# Fitting a minibinder to the helical face of a bacterial lipoprotein

A helical surface that mixes glycines and hydrophobic side chains with polar and acidic groups poses an awkward chemical problem. A partner must displace water from the nonpolar parts without leaving polar groups buried and unpaired. Here such a surface belonged to a bacterial lipoprotein, and the partner was a 63-residue minibinder.

Target sequence: MKLKLLASLAVACMTFGCATAQIKTNPASQFPLTVSEEKPAFLFPINLSHLGSGGDATLMGVTVTGGVINKFGKTVVSGQQLFDMVGNLSYELAESVQSQANSGKWEMSGSAEKTATDLSATMTTITGQLLDKKIVDKPITFKYIIALHSHGTSTMGGTMLEVTSWGGIYDAETKQILSYIESKDSYANKPEAVMAQLPSAYNGIIEKLIAGQAK

Starting binder: DDYRERRYKRLKRQFLRLYRIVKKQGDDDGENYRMFRAALYQLFRIFKYRFPDNAKELEPYLR

Predicted starting complex, target first:
């Protein structure tokens, strides 16, 4: 198998497990969400350490950022360079969005209230850091926060990696969860194959969350 | 310091690995080429932020 061919076909190919995506939308929200250079969505740093592929998390993080820049330009801002400052919140946010949405709740309530409070405080720092590092050219307060998490499981005797990704979009202005997705994919269990496929998979998830449809 | 030198070497090694992945893409107009090239530029920005005095040695790889 040619490595370049495998990498080129990663998003389009059917695998054993068949790529699947389940999306839910807040019935009170209108879709597609409006994002622009003036009012971009923010992709919260993603914890990439749970994939289990043996790949370097820094390299995977920059390929995710590269994919976001290539696909969305300035309408989605990746926070991945700031991963070290957000600690466990990158996991907790995606988990809270999933838990609430799976319960039919479209807000961060109960035990998830702490996560929402921590997010609000953290976003204040993030917006300053994005400006300081010239990732953005002016102060931006993000309305749409995209939170994603992925977990990998080795299958087929270690030759394949099943990646489950979940999360959603949280509206920091209305304090509502707007959309939620769970997506499953299978990749060759090699770091370069994962790096080639994961950014396109995340971009597809982001598109579906913004559009409010699984297409 | 030795700690700074180790971090420099690790980040440079990661950059050069990503550069080789970019060069392995056969179609310079392909989606994968554009994605990996954007990623290479982002890793360069991280390198330049951490090691501003050394960034010029990696600039040729961005052309």
């Amino acid at each position: 198998m040619k490595l370049k061919l495998l990498a080129s076909l990663a998003v389009a190919c059917m695998t054993f497990g068949c790529a699947t995506a389940q999306i839910k939308t807040n019935p009170a929200s209108q879709f597609p969400l409006t994002v622009s250079e003036e009012k971009p969505a923010f992709l919260f740093p993603i914890n990439l350490s749970h994939l289990g592929s043996g790949g370097d998390a820094t390299l995977m993080g920059v390929t995710v950022t590269g994919g976001v820049i290539n696909k969305f330009g300035k309408t989605v801002v990746s926070g991945q360079q700031l991963f070290d400052m957000v600690g466990n919140l990158s996991y907790e946010l995606a988990e809270s969005v999933q838990s609430q949405a799976n319960s039919g709740k479209w807000e961060m309530s109960g035990s998830a209230e702490k996560t929402a409070t921590d997010l609000s405080a953290t976003m204040t720092t993030i917006t300053g850091q994005l400006l300081d590092k010239k990732i953005v050219d002016k102060p931006i307060t993000f309305k749409y926060i995209i939170a994603l998490h992925s977990h990998g499981t080795s299958t087929m005797g270690g030759t394949m990696l099943e990646v489950t990704s979940w999360g959603g979009i949280y509206d920091a202005e209305t304090k509502q969860i707007l959309s939620y997705i769970e997506s499953k994919d299978s990749y060759a269990n090699k770091p370069e194959a994962v790096m080639a496929q994961l950014p396109s998979a995340y971009n597809g998830i982001i598109e579906k969350l913004i559009a409010g449809q699984a297409k | 310091d030795d700690y700074r030198e180790r971090r420099y070497k690790r980040l440079k090694r990661q950059f050069l690995r990503l550069y080789r992945i970019v060069k392995k893409q056969g179609d310079d107009d392909g989606e994968n080429y554009r994605m990996f090239r954007a990623a290479l530029y982002q890793l360069f920005r991280i390198f330049k932020y951490r090691f501003p005095d050394n960034a010029k040695e990696l600039e040729p790889y961005l052309r």

All structures and binding effects were predicted by computation, and none was measured. Each mutant was made from the baseline, the best design up to that point, and compared with it. The first baseline was the starting binder, which could not be placed on the target with confidence.

## 1. Binder position 39

There was reason to expect that asparagine in place of Ala39 would weaken binding. The edit put a larger, polar side chain on the binder's second helix. Neither version had a reliable binding geometry, so contacts could not explain the loss, and alanine stayed.

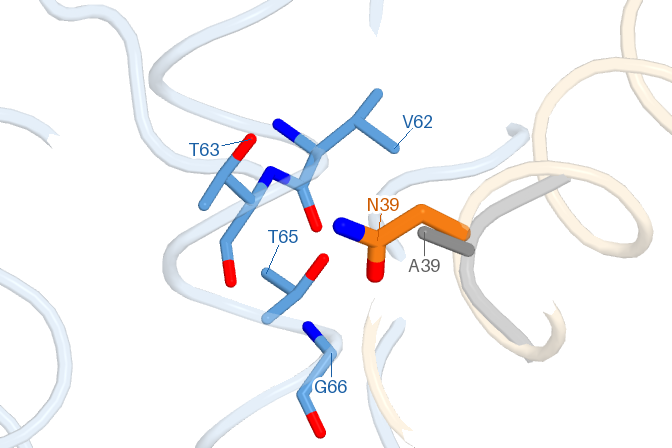
Asparagine in place of Ala39 near target Val62, Thr63, Thr65 and Gly66, with the old binder laid onto the new pose (old side chain gray, new orange, target residues blue). Throughout, dashed lines are the polar contacts of just the one model drawn; the discussion ignores those that don't recur across predictions.

## 2. Binder positions 32 and 43

With arginine in place of Asn32 and lysine in place of Leu43, predicted affinity fell. Both edits added positive charge to the second helix, one at the expense of a hydrophobic side chain. The complex remained too uncertain to interpret, and neither edit was kept.

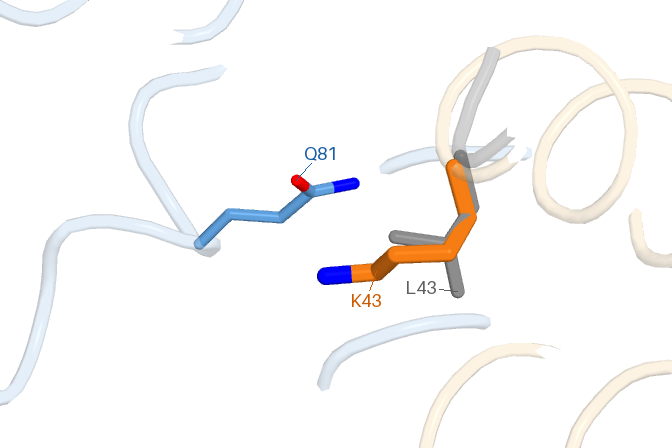
Lysine in place of Leu43 with target Gln81, the old binder laid onto the new pose.

## 3. Binder positions 14 and 35

When the binder received asparagine in place of Gln14 and serine in place of Met35, predicted binding went up. A defined interface now emerged. Asn14, on the first helix, hydrogen-bonded to the target's Asp56 and lay against that residue and Leu59. Ser35, on the second, hydrogen-bonded to the target's Asn70.

Shorter polar side chains may have let the helices approach closely while pairing with the target's polar groups, though the two contributions could not be separated. This mutant became the baseline.

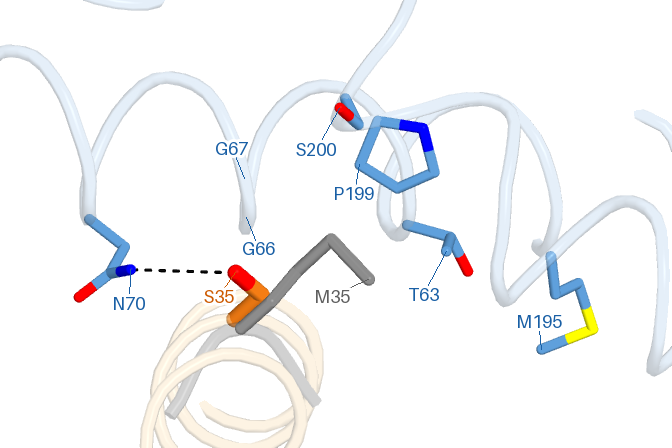
Serine in place of Met35, with target Thr63, Gly66, Gly67, Asn70, Met195, Pro199 and Ser200.

## 4. Binder position 7

Histidine in place of Arg7 was expected to leave binding about as strong as before. Neither side chain made lasting contact with the target from this early part of the first helix, so the charge there probably mattered little. The baseline was unchanged.

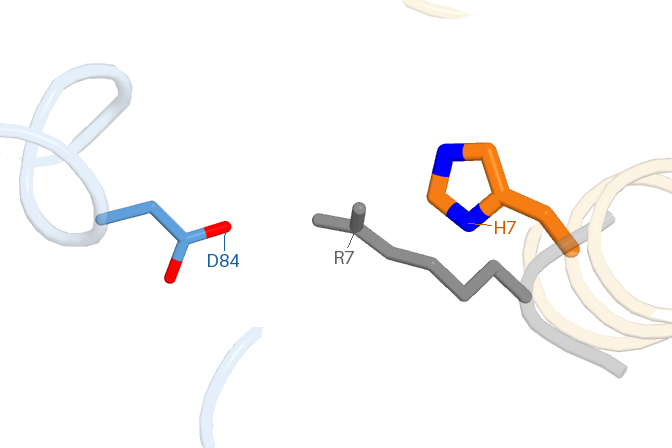
Histidine in place of Arg7, with target Asp84.

## 5. Binder positions 10 and 35

The next mutant carried tyrosine in place of Arg10 and glycine in place of Ser35, and its predicted affinity fell steeply. Arg10 had only grazed the target's Asp56, while Ser35 had hydrogen-bonded to Asn70; the mutant had no dependable placement at all. Glycine lacks the hydroxyl and tends to loosen helices, but the loss of a positive charge near Asp56 could also have contributed. Both edits were discarded.

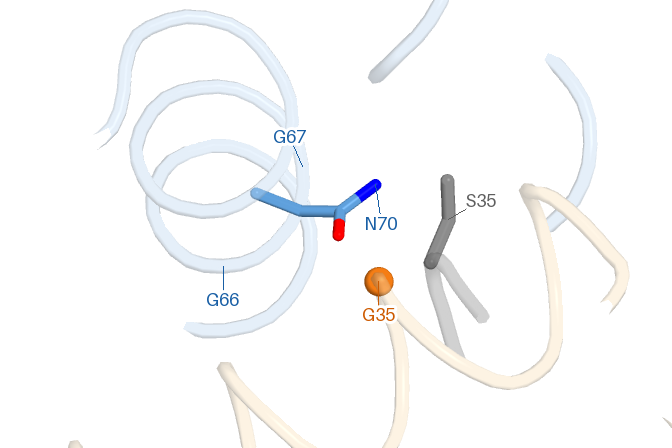
Glycine in place of Ser35, with target Gly66, Gly67 and Asn70.

## 6. Binder position 38

With isoleucine in place of Ala38, computed binding went up greatly. Alanine had rested on the target's Gly66 and Ile69, and isoleucine kept both contacts while reaching Asn70. Elsewhere, the binder's Arg45 gained a hydrogen bond to the backbone of target Lys133.

A glycine leaves a shallow depression on a helix, and the larger hydrophobic side chain plausibly covered this one better than a methyl group could. Ile38 joined the baseline.

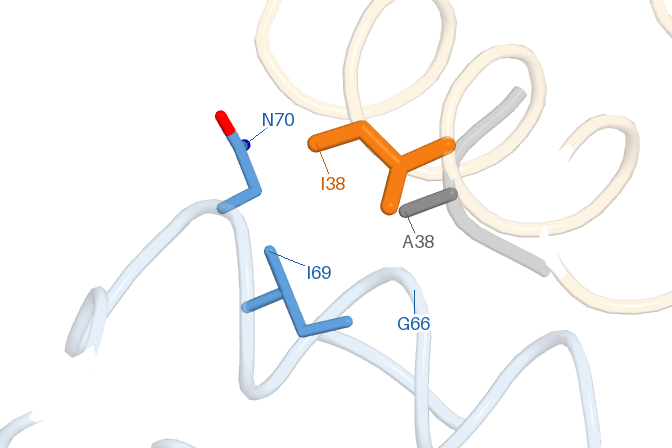
Isoleucine in place of Ala38, with target Gly66, Ile69 and Asn70.

## 7. Binder position 46

There was reason to expect weaker binding from valine in place of Ile46. Both residues sat against the target's Gln81 from the second helix, and the mutant even gained a hydrogen bond from binder Arg34 to target Asn70. The contacts therefore did not account for the decline. Isoleucine was retained.

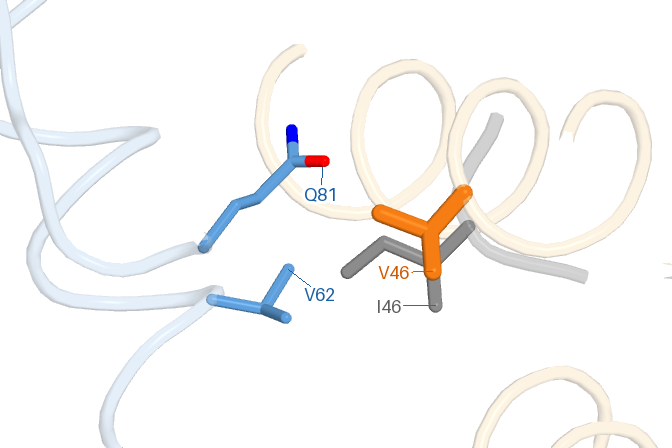
Valine in place of Ile46, with target Val62 and Gln81.

## 8. Binder positions 39 and 43

Glutamate in place of Ala39 and alanine in place of Leu43 modified the binder together, and predicted affinity dropped sharply. Ala39 had nestled against the target's Val62 and Thr63, and Leu43 had also touched Val62. The mutant could no longer be confidently positioned. Forcing a carboxylate into a tight, largely nonpolar space would be costly, as might shortening the leucine, and the baseline stood.

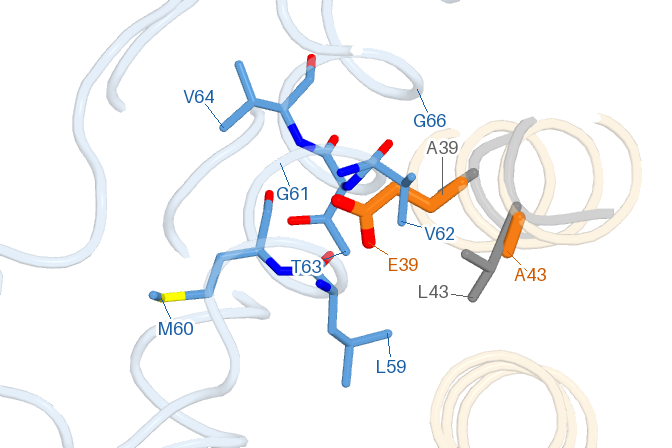
Glutamate in place of Ala39 and alanine in place of Leu43, laid onto the earlier design's pose, with target residues Leu59 through Val64 and Gly66.

## 9. Binder positions 31 and 39

When glutamine was put in place of Glu31 and threonine in place of Ala39, predicted binding went far down. Glu31, in the binder's loop, had merely brushed the target's Asn70 and Lys71, whereas Ala39 had fitted against Val62 and Thr63. The bound arrangement again became uncertain. Crowding by the branched threonine seemed the likelier cause, although the lost charge could not be excluded. Neither edit survived.

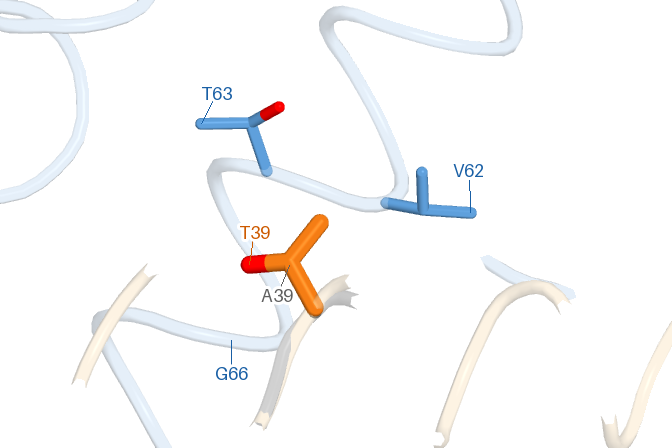
Threonine in place of Ala39, with target Val62, Thr63 and Gly66.

## 10. Binder positions 18, 34, 38 and 43

Isoleucine in place of Leu18, glutamine in place of Arg34, valine in place of Ile38 and glutamate in place of Leu43 were together expected to make binding much weaker. Local contacts changed little. Residue 18 added the target's Val62 to its contact with Leu59, residue 34 still skimmed Asn70, Val38 had the same partners as isoleucine, and Glu43 still met Val62.

Elsewhere, the binder lost the salt bridge from Arg10 and the hydrogen bond from Asn14 to target Asp56, along with the backbone bond made by Arg45. Its Arg17 and Lys24 formed salt bridges with target Asp56 and Glu192, respectively, and its Glu31 met Ser200. Thinner packing at 38 or a charge against Val62 may have outweighed these gains. The mutant was set aside.

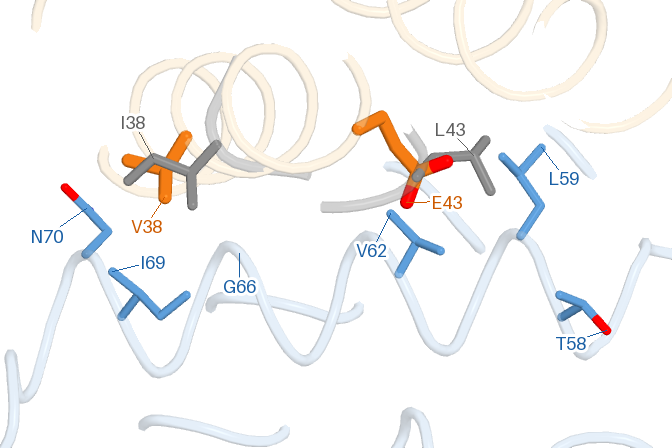
Valine in place of Ile38 and glutamate in place of Leu43, with target Thr58, Leu59, Val62, Gly66, Ile69 and Asn70.

## 11. Binder positions 14, 21, 26 and 42

This mutant had methionine in place of Asn14, methionine in place of Ile21, lysine in place of Gly26 and leucine in place of Gln42, and its predicted affinity rose. Met14 gave up the hydrogen bond to target Asp56 and spread across Gly55, Thr58 and Leu59. Met21 lay on target Glu192 and Met195, as isoleucine had, and residue 26 remained clear of the target. Leu42 inherited glutamine's contacts with target Thr65 and Ile69.

The binder's Arg17 replaced Arg10 in the salt bridge to Asp56, its Asn32 gained a hydrogen bond to the backbone of target Ala196, and its Leu43 left Val62. Better hydrophobic matching at 14 and 42 was a reasonable explanation, but no edit was isolated. All four entered the baseline.

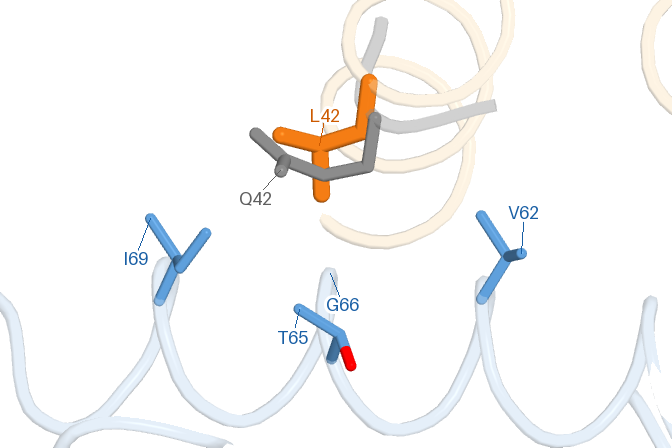
Leucine in place of Gln42, with target Val62, Thr65, Gly66 and Ile69.

## 12. Binder positions 17, 25, 31 and 39

With isoleucine in place of Arg17, methionine in place of Gln25, leucine in place of Glu31 and valine in place of Ala39, computed binding went down severely. Arg17 had bridged the target's Asp56 and Glu192 while leaning on Leu59, and Ala39 had abutted Val62 and Thr63. Gln25 and Glu31 had made only glancing contact with target Ala196 and Ser200, respectively.

The mutant yielded no trustworthy complex and was dropped. The loss of both salt bridges and crowding at 39 were each plausible causes.

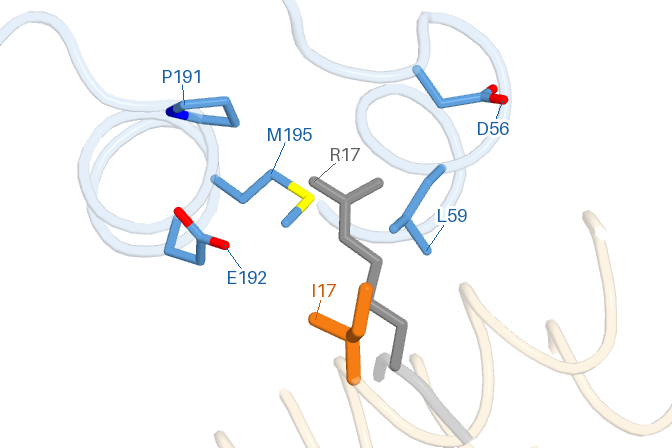
Isoleucine in place of Arg17, with target Asp56, Leu59, Pro191, Glu192 and Met195.

## 13. Binder position 40

There was reason to expect that alanine in place of Leu40 would weaken binding. Neither residue engaged the target steadily, and the mutant even added contacts, from binder Phe36 to target Ala196 and from the Glu31 backbone to target Asn70. The interface thus offered no explanation. The leucine, which was kept, may have supported the binder's own fold.

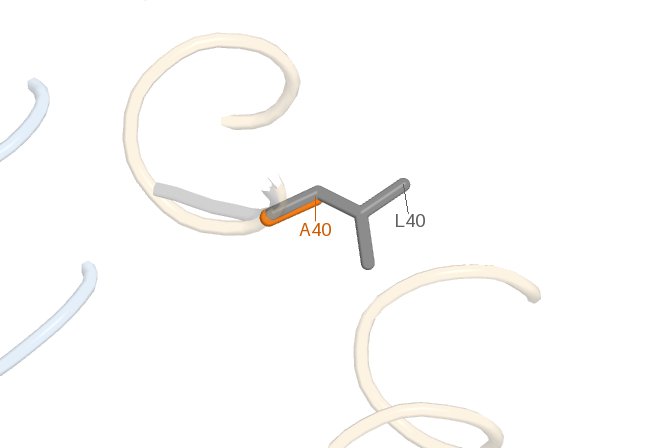
Alanine in place of Leu40, with no target residue close enough to be drawn.

## 14. Binder position 27

Arginine in place of Asp27 reversed a charge at the end of the first helix, and predicted affinity held steady. Neither side chain had a persistent partner on the target, which probably explained the tolerance. The edit was not adopted.

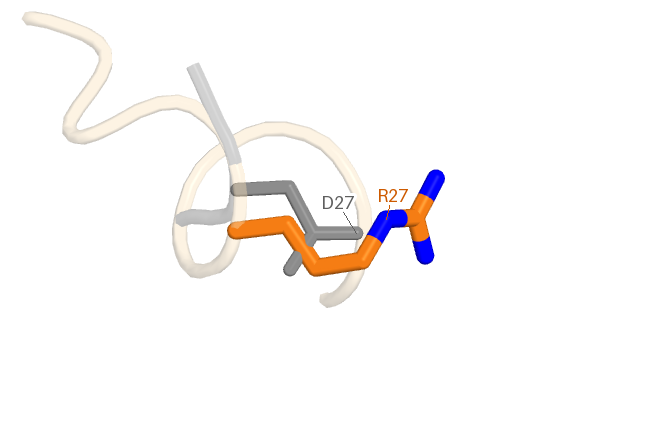
Arginine in place of Asp27, with no target residue close enough to be drawn.

## 15. Binder position 46

When leucine was put in place of Ile46, predicted binding stayed about level. The contact with target Gln81 faded, while binder Arg34 gained a hydrogen bond to target Asn70. Valine had earlier kept the Gln81 contact and fared worse, so side-chain size may have mattered more than that particular contact. Ile46 remained.

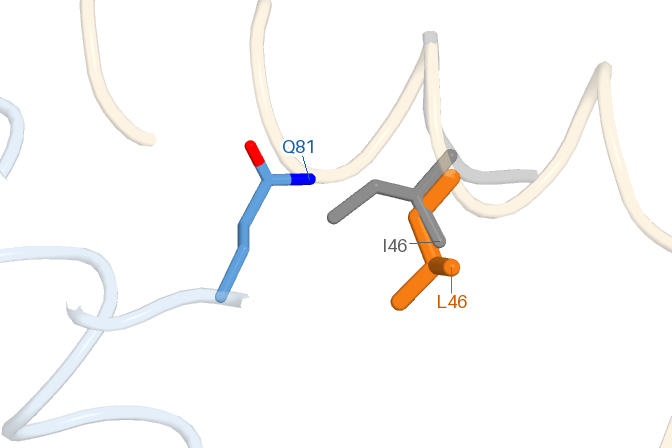
Leucine in place of Ile46, with target Gln81.

## 16. Binder position 32

Leucine in place of Asn32 was expected to make binding neither stronger nor weaker. It still touched the target's Ala196 but could not reproduce asparagine's hydrogen bond to that backbone. New packing of binder Phe36 on Ala196 and of Leu43 on target Val62 may have compensated. The baseline kept asparagine.

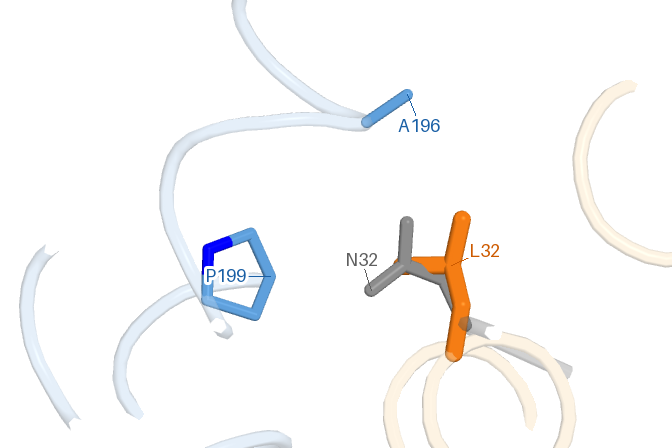
Leucine in place of Asn32, with target Ala196 and Pro199.

## 17. Binder position 36

With glutamate in place of Phe36, predicted affinity fell heavily. The aromatic ring had spanned the target's Thr63 and Met195, whereas glutamate held no stable contact. Binder Asn32 also lost its bond to the Ala196 backbone, and Met14 gained only a contact with target Asp56. A carboxylate was presumably a poor substitute for a broad nonpolar surface between two target helices, and the edit was rejected.

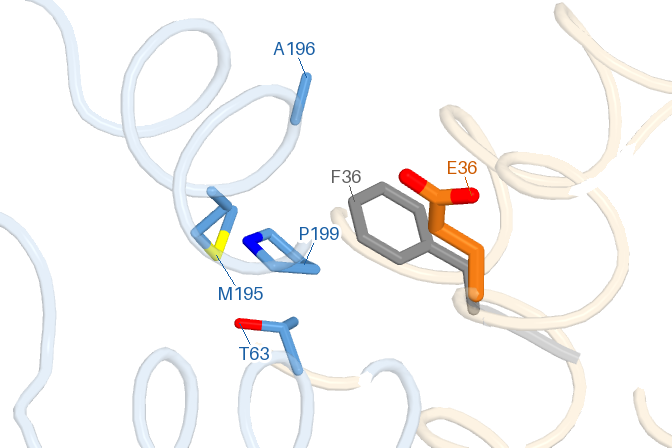
Glutamate in place of Phe36, with target Thr63, Met195, Ala196 and Pro199.

## What the target favored

The best design overall was mutant 11, predicted to bind far better than the starting binder and through a confidently modelled interface. It differed from the start at Met14, Met21, Lys26, Ser35, Ile38 and Leu42.

Final binder: DDYRERRYKRLKRMFLRLYRMVKKQKDDDGENYRSFRIALYLLFRIFKYRFPDNAKELEPYLR

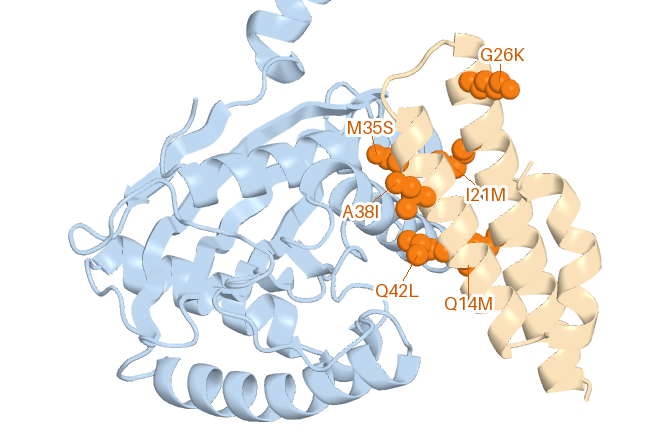
The whole final complex, with the target pale blue, the binder pale orange and the side chains that differ from the start as orange spheres.

The predictions favored a second binder helix that alternated bulky and small side chains. The clearest single-edit evidence was for hydrophobic bulk: Ile38 over the target's Gly66 and Ile69, and Phe36 against Thr63 and Met195. Beside these, small Ser35 hydrogen-bonded to target Asn70, and Ala39 fitted against Val62 and Thr63. Leu42 extended the nonpolar contact to target Thr65 and Ile69, and position 46 accepted isoleucine or leucine. Binder Asn32 and Arg45 reached the target backbone at Ala196 and Lys134, although the former bond appeared dispensable.

On the first helix, the favored design set Met14 and Leu18 against the target's Leu59, Met21 against Glu192 and Met195, and the positive Arg17 between Asp56 and Glu192. None of these was tested alone. Binder positions 7 and 27 tolerated a change of charge.

The predictions argued against glutamate at 36 and against shrinking Leu40 or Ile46. Every mutant that enlarged Ala39 or put a charge at 43 also fared worse, though usually with other edits present. Overall they favored closely fitted nonpolar side chains at the center, with charges placed where the target offered an opposite one.